Target, a nucleotide modification associated domain-containing protein from Caudoviricetes: MTKPTTITEFSEASSNYYETLHNILVSKQTDYGPSNIANAPGGPLNGLRVRIYDKISRINNLIESGAQPENESLVDSFLDLANYAVIATMVLDDKWPDPRRWEHE

Starting design, an 86-residue minibinder: MRTVTEDLLREMLALSEEIDFDEPGAVEKEQAIYELFKTVDDLEEMRAAVEAAYEEDPFDDAVTTLYNLFFHGLFTEEQFDRLLSQ

Predicted complex (target, then binder):
Amino acid sequence: MTKPTTITEFSEASSNYYETLHNILVSKQTDYGPSNIANAPGGPLNGLRVRIYDKISRINNLIESGAQPENESLVDSFLDLANYAVIATMVLDDKWPDPRRWEHE
Amino acid sequence: MRTVTEDLLREMLALSEEIDFDEPGAVEKEQAIYELFKTVDDLEEMRAAVEAAYEEDPFDDAVTTLYNLFFHGLFTEEQFDRLLSQ
Repeated sequence: MTKPTTITEFSEASSNYYETLHNILVSKQTDYGPSNIANAPGGPLNGLRVRIYDKISRINNLIESGAQPENESLVDSFLDLANYAVIATMVLDDKWPDPRRWEHE
Repeated sequence: MRTVTEDLLREMLALSEEIDFDEPGAVEKEQAIYELFKTVDDLEEMRAAVEAAYEEDPFDDAVTTLYNLFFHGLFTEEQFDRLLSQ
């Protein structure tokens, strides 16, 4: 109904957010391909660090301007931040796609 | 009268204003700033100019993005030296 009160309810509730993140990640990869991360100056990890800091700056500016918790830009910024962290783990594991071999549809 | 550093800062800010990291093509604009950065004769002067711009206007999107590029990403002195060596 509202806030989870058991580990089973918590597990289910939190898994919905991972599903949302995965759908956003795959949708953006389909639309944009891997180049913004793979070809970032200084390498993909440096590009991700800059992007993460930029999102934090955006979040800070939204909060300081009085954005409410349900604000769509604030929610979207946190979702993007979470996906950048996922992308970073893919880069560290050498699983981020090579733009030269990426099969666009 | 503007110095070379001031002219480069103005050009970098103009490019930075057009960056949206959530959109395709962001990396090309990052690369354009990086190409301007390669022309910097005095790296410490340029970094100081970017830092001063940020301290003056920390809520401006273009200034914040450029600051993050210089101080939290690609433009560390070590990274800059590596990129210039190519």

The site is largely helical and polar. It includes target Lys28, Tyr32, Asn36 and Asn39, a loop around Pro41, and a helical stretch from Asn46 to Asn61. In the starting design, binder Phe21 rests on target Val50, Arg51 and Asp54, binder helix 2 runs past target Tyr32 and Pro41, and binder helix 4 faces target Tyr53, Asp54 and Ser57.

Structures and outcomes here come from computation, not from measurement. Each candidate is made from the incumbent, the best design so far, and compared with it. All mutations are in the binder.

## Candidate 1

The predicted effect of Phe21Tyr on binding is about neutral. Both rings at this loop position pack against target Val50, Arg51 and Asp54, so the added hydroxyl appears to be accommodated without contributing anything. The starting design remains the incumbent.

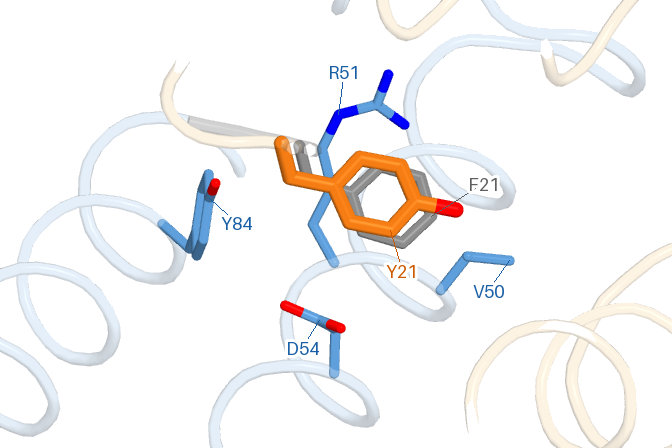
Phe21Tyr beside target Val50, Arg51, Asp54 and Tyr84, with the old side chain gray, the new one orange and target residues blue. Here and below, any dashes link polar atoms that lie close in one sampled model; the text counts only contacts that most of the models share.

## Candidate 2

Owing to Gln31Arg, the modelled complex strengthens. The glutamine in helix 2 only grazes target Pro41, whereas arginine packs against it and hydrogen-bonds to the backbone of target Asn39. Its greater reach probably allows both contacts. Salt bridges also appear from binder Asp22 to target Lys28 and from binder Asp61 to target Arg58. Arg31 is carried forward.

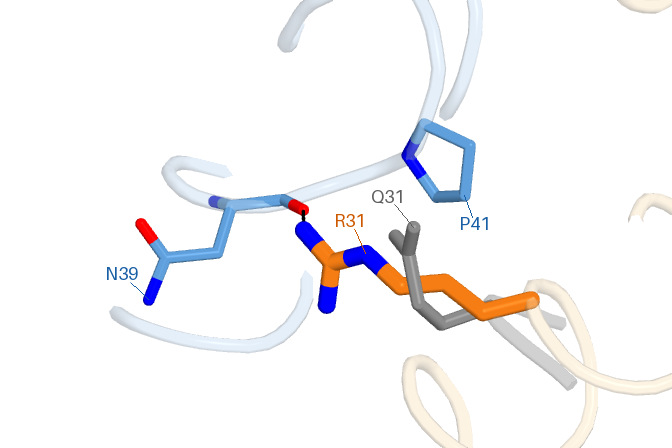
Gln31Arg with target Asn39 and Pro41.

## Candidate 3

Ala26Ser and Gln79Glu together leave the predicted hold on the target tighter than the incumbent's. Position 26, in helix 2, brushes target Asn36 and Arg51 as either residue, and position 79, in helix 5, loses a marginal contact with target Asn46. Elsewhere, binder Val27 gains packing on target Pro41, the backbone hydrogen bond to target Asn61 shifts from binder Phe59 to Pro58, and both new salt bridges disappear. These changes offer no clear explanation. Both mutations are kept.

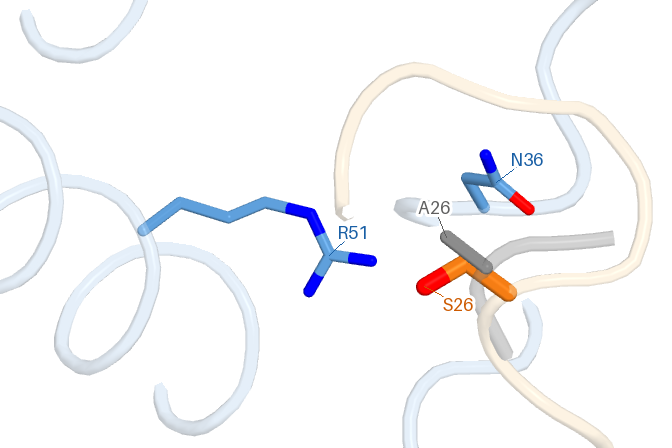
Ala26Ser with target Asn36 and Arg51.

## Candidate 4

With His72Asn, the predicted interface is far worse than the incumbent's. Both residues at this helix 4 position pack on target Tyr53 and make a backbone hydrogen bond with target Arg49. Binder Ser26 gains a hydrogen bond to target Arg51, while binder Pro58 loses its bond to target Asn61. So modest a rearrangement does not account for the size of the drop. His72 stays.

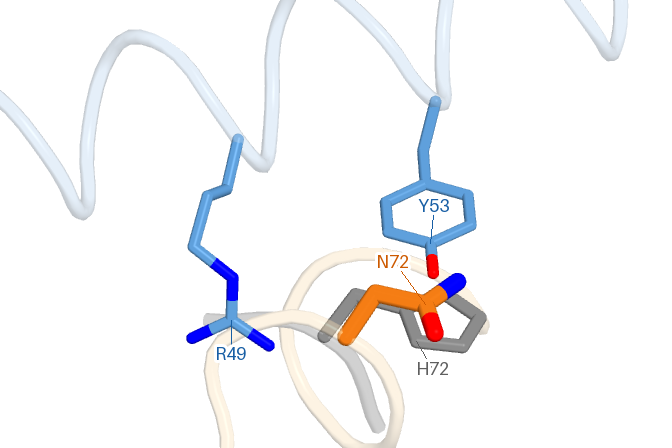
His72Asn with target Arg49 and Tyr53.

## Candidate 5

The combined effect of Thr64Ile, Phe70Leu and Leu74Val, judged against the incumbent, is a predicted improvement. In helix 4, Ile64 lightly touches target Asp54 and Arg58 as well as Ser57 and Asn61, which threonine already reaches. Position 70 has no steady target contact, and loop position 74 gives up faint ones with target Pro41, Gly42 and Asn46.

Binder Asp61 regains its salt bridge to target Arg58. Binder Asp22 trades target Lys55 for Lys28 and adds a backbone hydrogen bond to target Asn36. These polar contacts may underlie the gain, but no single mutation can be credited. All three are carried forward.

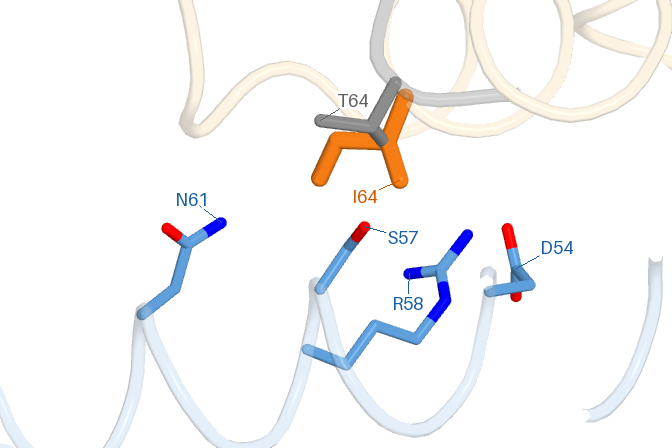
Thr64Ile with target Asp54, Ser57, Arg58 and Asn61.

## Candidate 6

Owing to Asp22Phe, Arg31Leu and Tyr54Gln, the modelled complex weakens greatly. Phe22 packs on target Lys28, Tyr32, Tyr84 and Ile87 and removes a like-charge approach to target Asp80, but it forfeits the salt bridge to Lys28. Leu31 still covers target Pro41 but cannot hydrogen-bond to the backbone of target Asn39. Position 54, in helix 3, loses a faint contact with target Ser57. Added nonpolar packing seems not to repay the lost polar bonds, although the mutations are not separated. The incumbent stands.

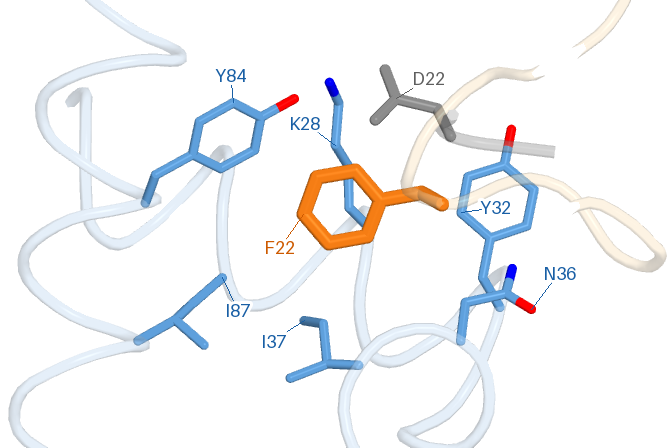
Asp22Phe with target Lys28, Tyr32, Asn36, Tyr84 and Ile87.

## Candidate 7

Glu30Gly leaves the predicted hold on the target far looser. The glutamate in helix 2 packs on target Pro41 and forms a salt bridge with target Arg51, and glycine does neither. Backbone hydrogen bonds from binder Phe21 and Asp22 to target Asn36, and from binder Pro58 to target Asn61, also vanish. The lost charge pair is a likely cause, perhaps compounded by glycine's low helix propensity. Glu30 is retained.

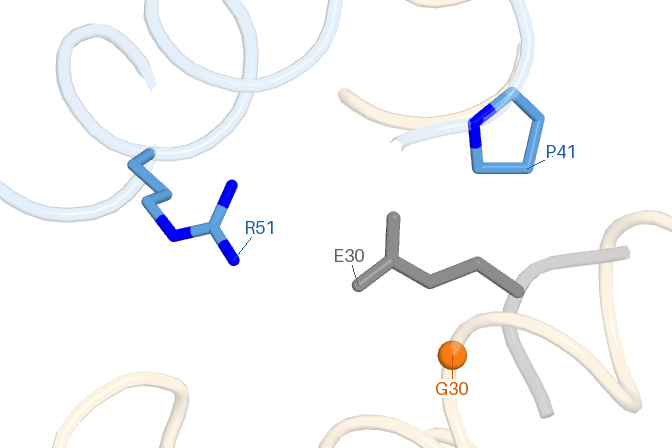
Glu30Gly with target Pro41 and Arg51.

## Candidate 8

The interface computed for Tyr34Ile with Leu83Ile is about as good as the incumbent's. Position 34, in helix 2, still packs on target Pro41, and position 83, in helix 5, on target Pro41 and Gly42. This loop seems to accept nonpolar cover of more than one shape. Neither mutation is adopted.

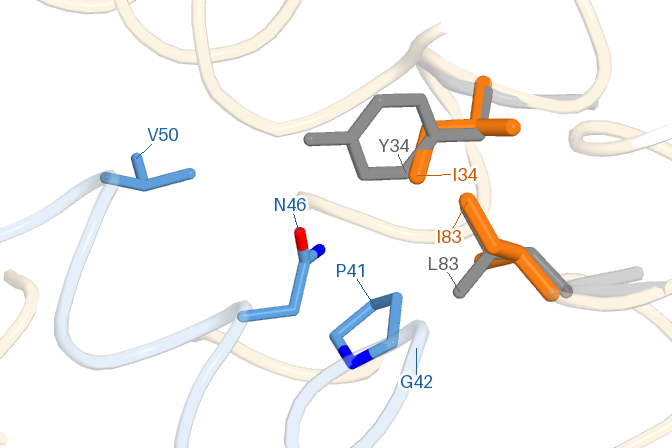
Leu83Ile and Tyr34Ile with target Pro41, Gly42, Asn46 and Val50.

## Candidate 9

The effect of Leu69Glu and His72Arg on binding is a predicted reduction. Both helix 4 positions keep their partners: target Val50 for position 69, and target Arg49 and Tyr53 for position 72. Glu69, however, sets a carboxylate against a nonpolar side chain, where it may pay a desolvation cost. A contribution from Arg72 cannot be excluded. The incumbent is unchanged.

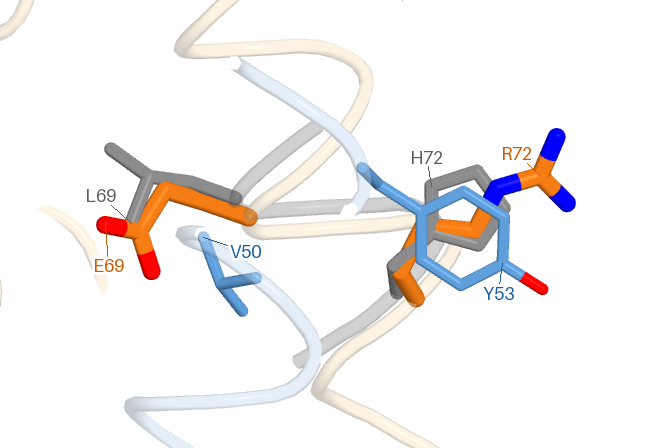
His72Arg and Leu69Glu with target Val50 and Tyr53.

## Candidate 10

Owing to Glu35Arg and His72Asn together, the modelled complex strengthens. Position 35, in helix 2, has no steady target contact before or after. Asn72 keeps the packing on target Tyr53 but loses the backbone hydrogen bond with target Arg49, and binder Leu83 leaves target Gly42. The contacts do not explain the gain.

His72Asn alone fares far worse in candidate 4, so its effect may depend on context. Because positions 64, 70 and 74 also differ between the two backgrounds, the reversal cannot be assigned to Arg35. Both mutations are carried forward.

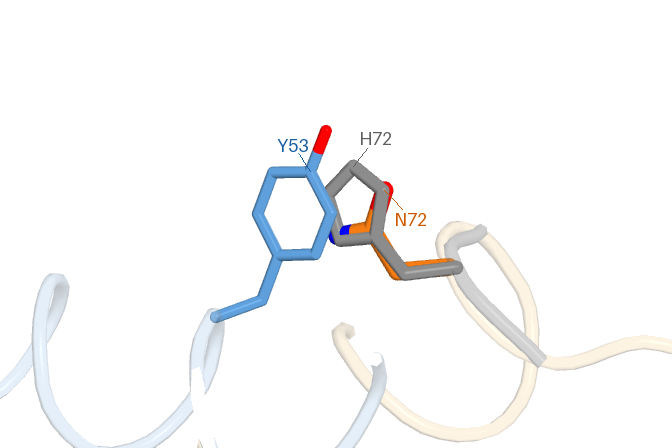
His72Asn with target Tyr53.

## Candidate 11

Pro24Glu, Asn68Arg and Leu84Ile leave the predicted hold far looser than the incumbent's. Position 24, in helix 2, exchanges packing on target Tyr32 for target Ser35. Arg68 preserves the asparagine's packing on target Tyr53 and Asp54 and its hydrogen bond to target Ser57, but nearby binder Thr65 loses its bond to Asp54. Binder position 84 stays clear of the target. Losing the proline–ring contact or crowding helix 4 could each contribute. None of the mutations is kept.

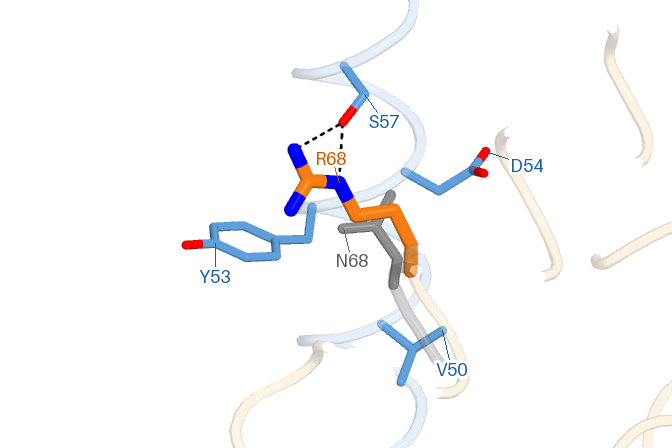
Asn68Arg with target Val50, Tyr53, Asp54 and Ser57.

## Candidate 12

For Met1Gly, Phe59Gly and Phe75Leu, the predicted interface roughly equals the incumbent's. All three lie in loops. Position 1 makes no steady target contact, Gly59 retains only a trace of the phenylalanine's packing on target Asn61, and Leu75 just reaches target Asn46. The ring at position 59 thus appears dispensable, at least in this combination. The incumbent stands.

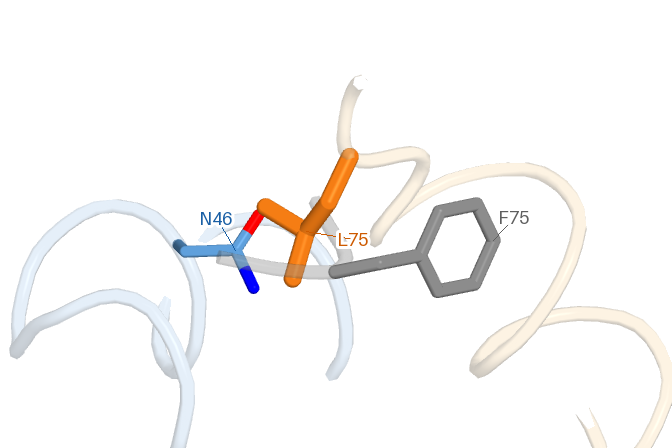
Phe75Leu with target Asn46.

## Candidate 13

The effect of Glu23Asp, Ile64Val and Gly73Ser, judged against the incumbent, is a reduction in predicted binding. Here the incumbent's Glu23 packs on target Tyr32 and its Ile64 on target Arg58. Each replacement is one carbon shorter and makes only glancing contacts. Loop position 73 skims target Asn46, Arg49 and Val50 as either residue. Lost reach is a plausible but unisolated cause, and the mutations are dropped.

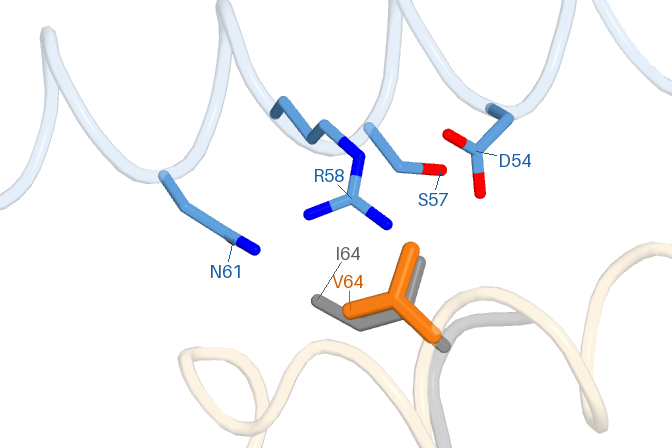
Ile64Val with target Asp54, Ser57, Arg58 and Asn61.

## Candidate 14

Owing to Glu30Arg, the modelled complex weakens. Arginine still packs on target Pro41 and adds a hydrogen bond to the backbone of target Asn36, but it replaces the salt bridge to target Arg51 with a close approach of like charges. Binder Asp22 pairs with Arg51 instead, apparently without making up the loss. Taken with Glu30Gly, this points to the importance of the negative charge. Glu30 stays.

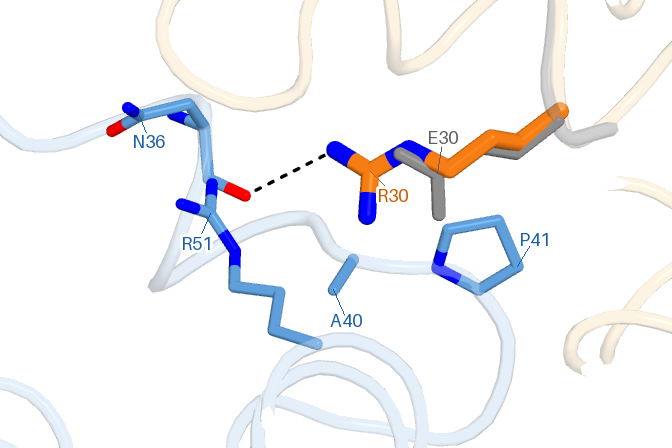
Glu30Arg with target Asn36, Ala40, Pro41 and Arg51.

## Candidate 15

Ile33Val leaves the predicted hold on the target looser. Neither residue at this helix 2 position contacts the target steadily, so the effect is presumably indirect. Binder Asp22 loses its packing on target Lys28 and approaches the like-charged target Asp80, though it gains a hydrogen bond to target Tyr84. Binder Glu23 trades packing on target Tyr32 for a backbone bond to target Asn36, and binder Thr65 loses its bond to target Asp54. Ile33 is retained.

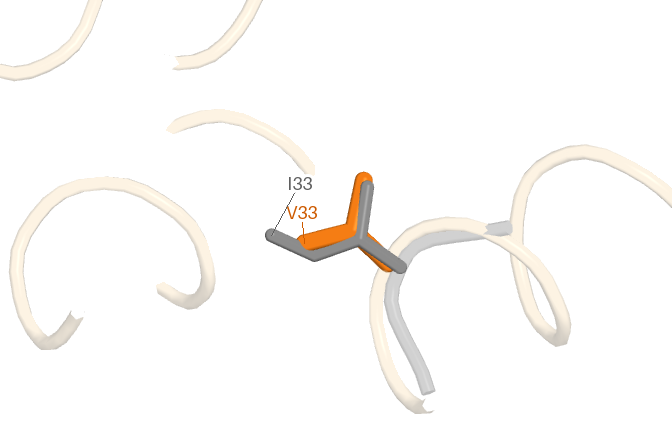
Ile33Val, with no target residue close enough to be drawn.

## Candidate 16

With Glu30Lys and Phe59Met, the predicted interface is far worse than the incumbent's. Lys30 packs on target Pro41 but brings a positive charge close to target Arg51, which again pairs with binder Asp22. Met59 maintains packing on target Asn61. Among other losses, binder Phe21 leaves target Val50 and binder Asn68 leaves target Asp54. The earlier variants at positions 30 and 59 make the charge reversal the likelier cause, although it is not isolated here. Neither mutation is kept.

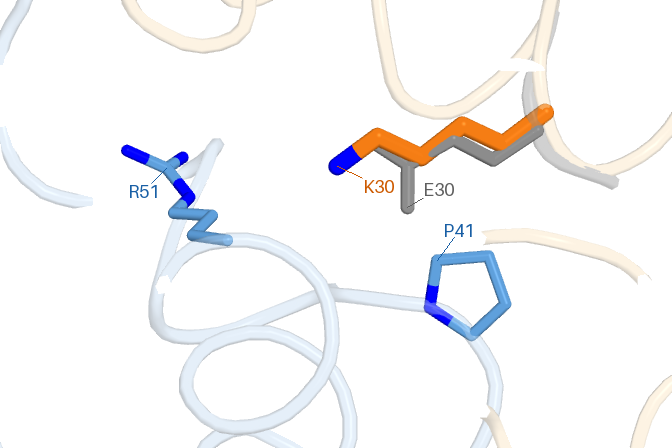
Glu30Lys with target Pro41 and Arg51.

## Candidate 17

The predicted effect of Leu36Val on binding is a reduction. This helix 2 position has no steady target contact in either form, and the only change, new packing of binder Phe75 on target Asn46, does not explain the result. A smaller, β-branched residue may support the binder's helix less well. Leu36 stays.

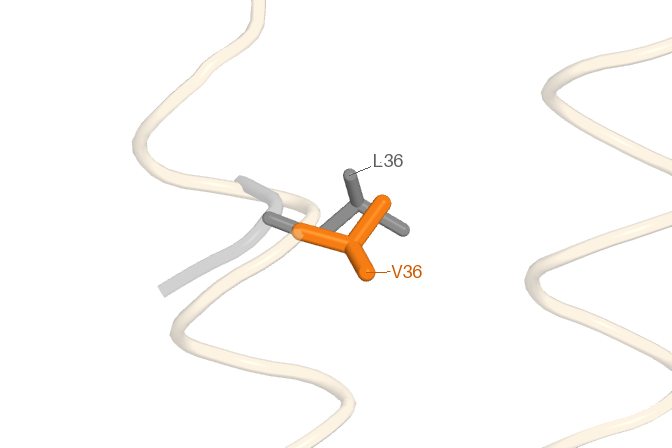
Leu36Val, with no target residue near enough to be shown.

## Final design

The best design is candidate 10, which carries Ala26Ser, Gln31Arg, Glu35Arg, Thr64Ile, Phe70Leu, His72Asn, Leu74Val and Gln79Glu. Its interface is modelled with confidence, and it is predicted to bind far better than the starting design.

Final sequence: MRTVTEDLLREMLALSEEIDFDEPGSVEKERAIYRLFKTVDDLEEMRAAVEAAYEEDPFDDAVITLYNLLFNGVFTEEEFDRLLSQ

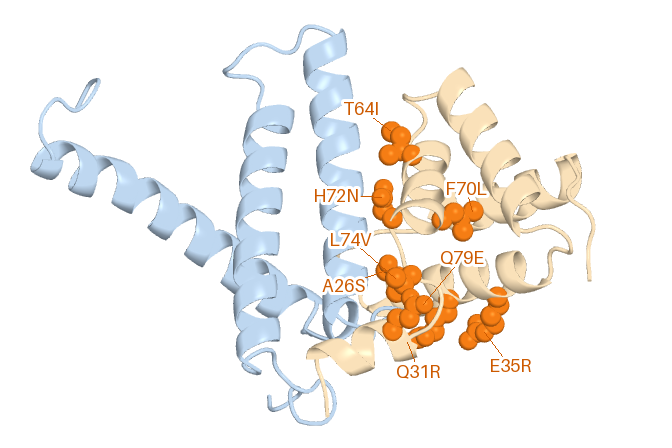
The whole final complex, with the target pale blue, the binder pale orange and side chains that differ from the start as orange spheres.

## What the predictions favor

The clearest preferences, supported by single mutations, lie in binder helix 2. The predictions favor glutamate at position 30, paired with target Arg51, and arginine at position 31, reaching the backbone of target Asn39. Both also pack on target Pro41. An aromatic ring at binder position 21, either phenylalanine or tyrosine, suits the patch formed by target Val50, Arg51 and Asp54.

Less certainly, because the evidence comes from combined mutations, the predictions favor binder Asp22 opposite target Lys28, and binder Glu23 and Pro24 against target Tyr32. In helix 4 they favor a nonpolar Leu69 on target Val50, a compact polar Asn68 at target Ser57, and Ile64 against target Arg58. Binder Asp61 and Thr65, never varied, supply polar bonds to target Arg58 and Asp54. Positions 34, 59 and 83 appear tolerant, while the preference at position 72 seems to depend on the surrounding sequence.

The predictions disfavor glycine or a positive charge at binder position 30, and probably the exchange of polar bonds at positions 22 and 31 for nonpolar bulk. They also disfavor shrinking binder Ile33 or Leu36 to valine, even though neither has a steady contact with the target.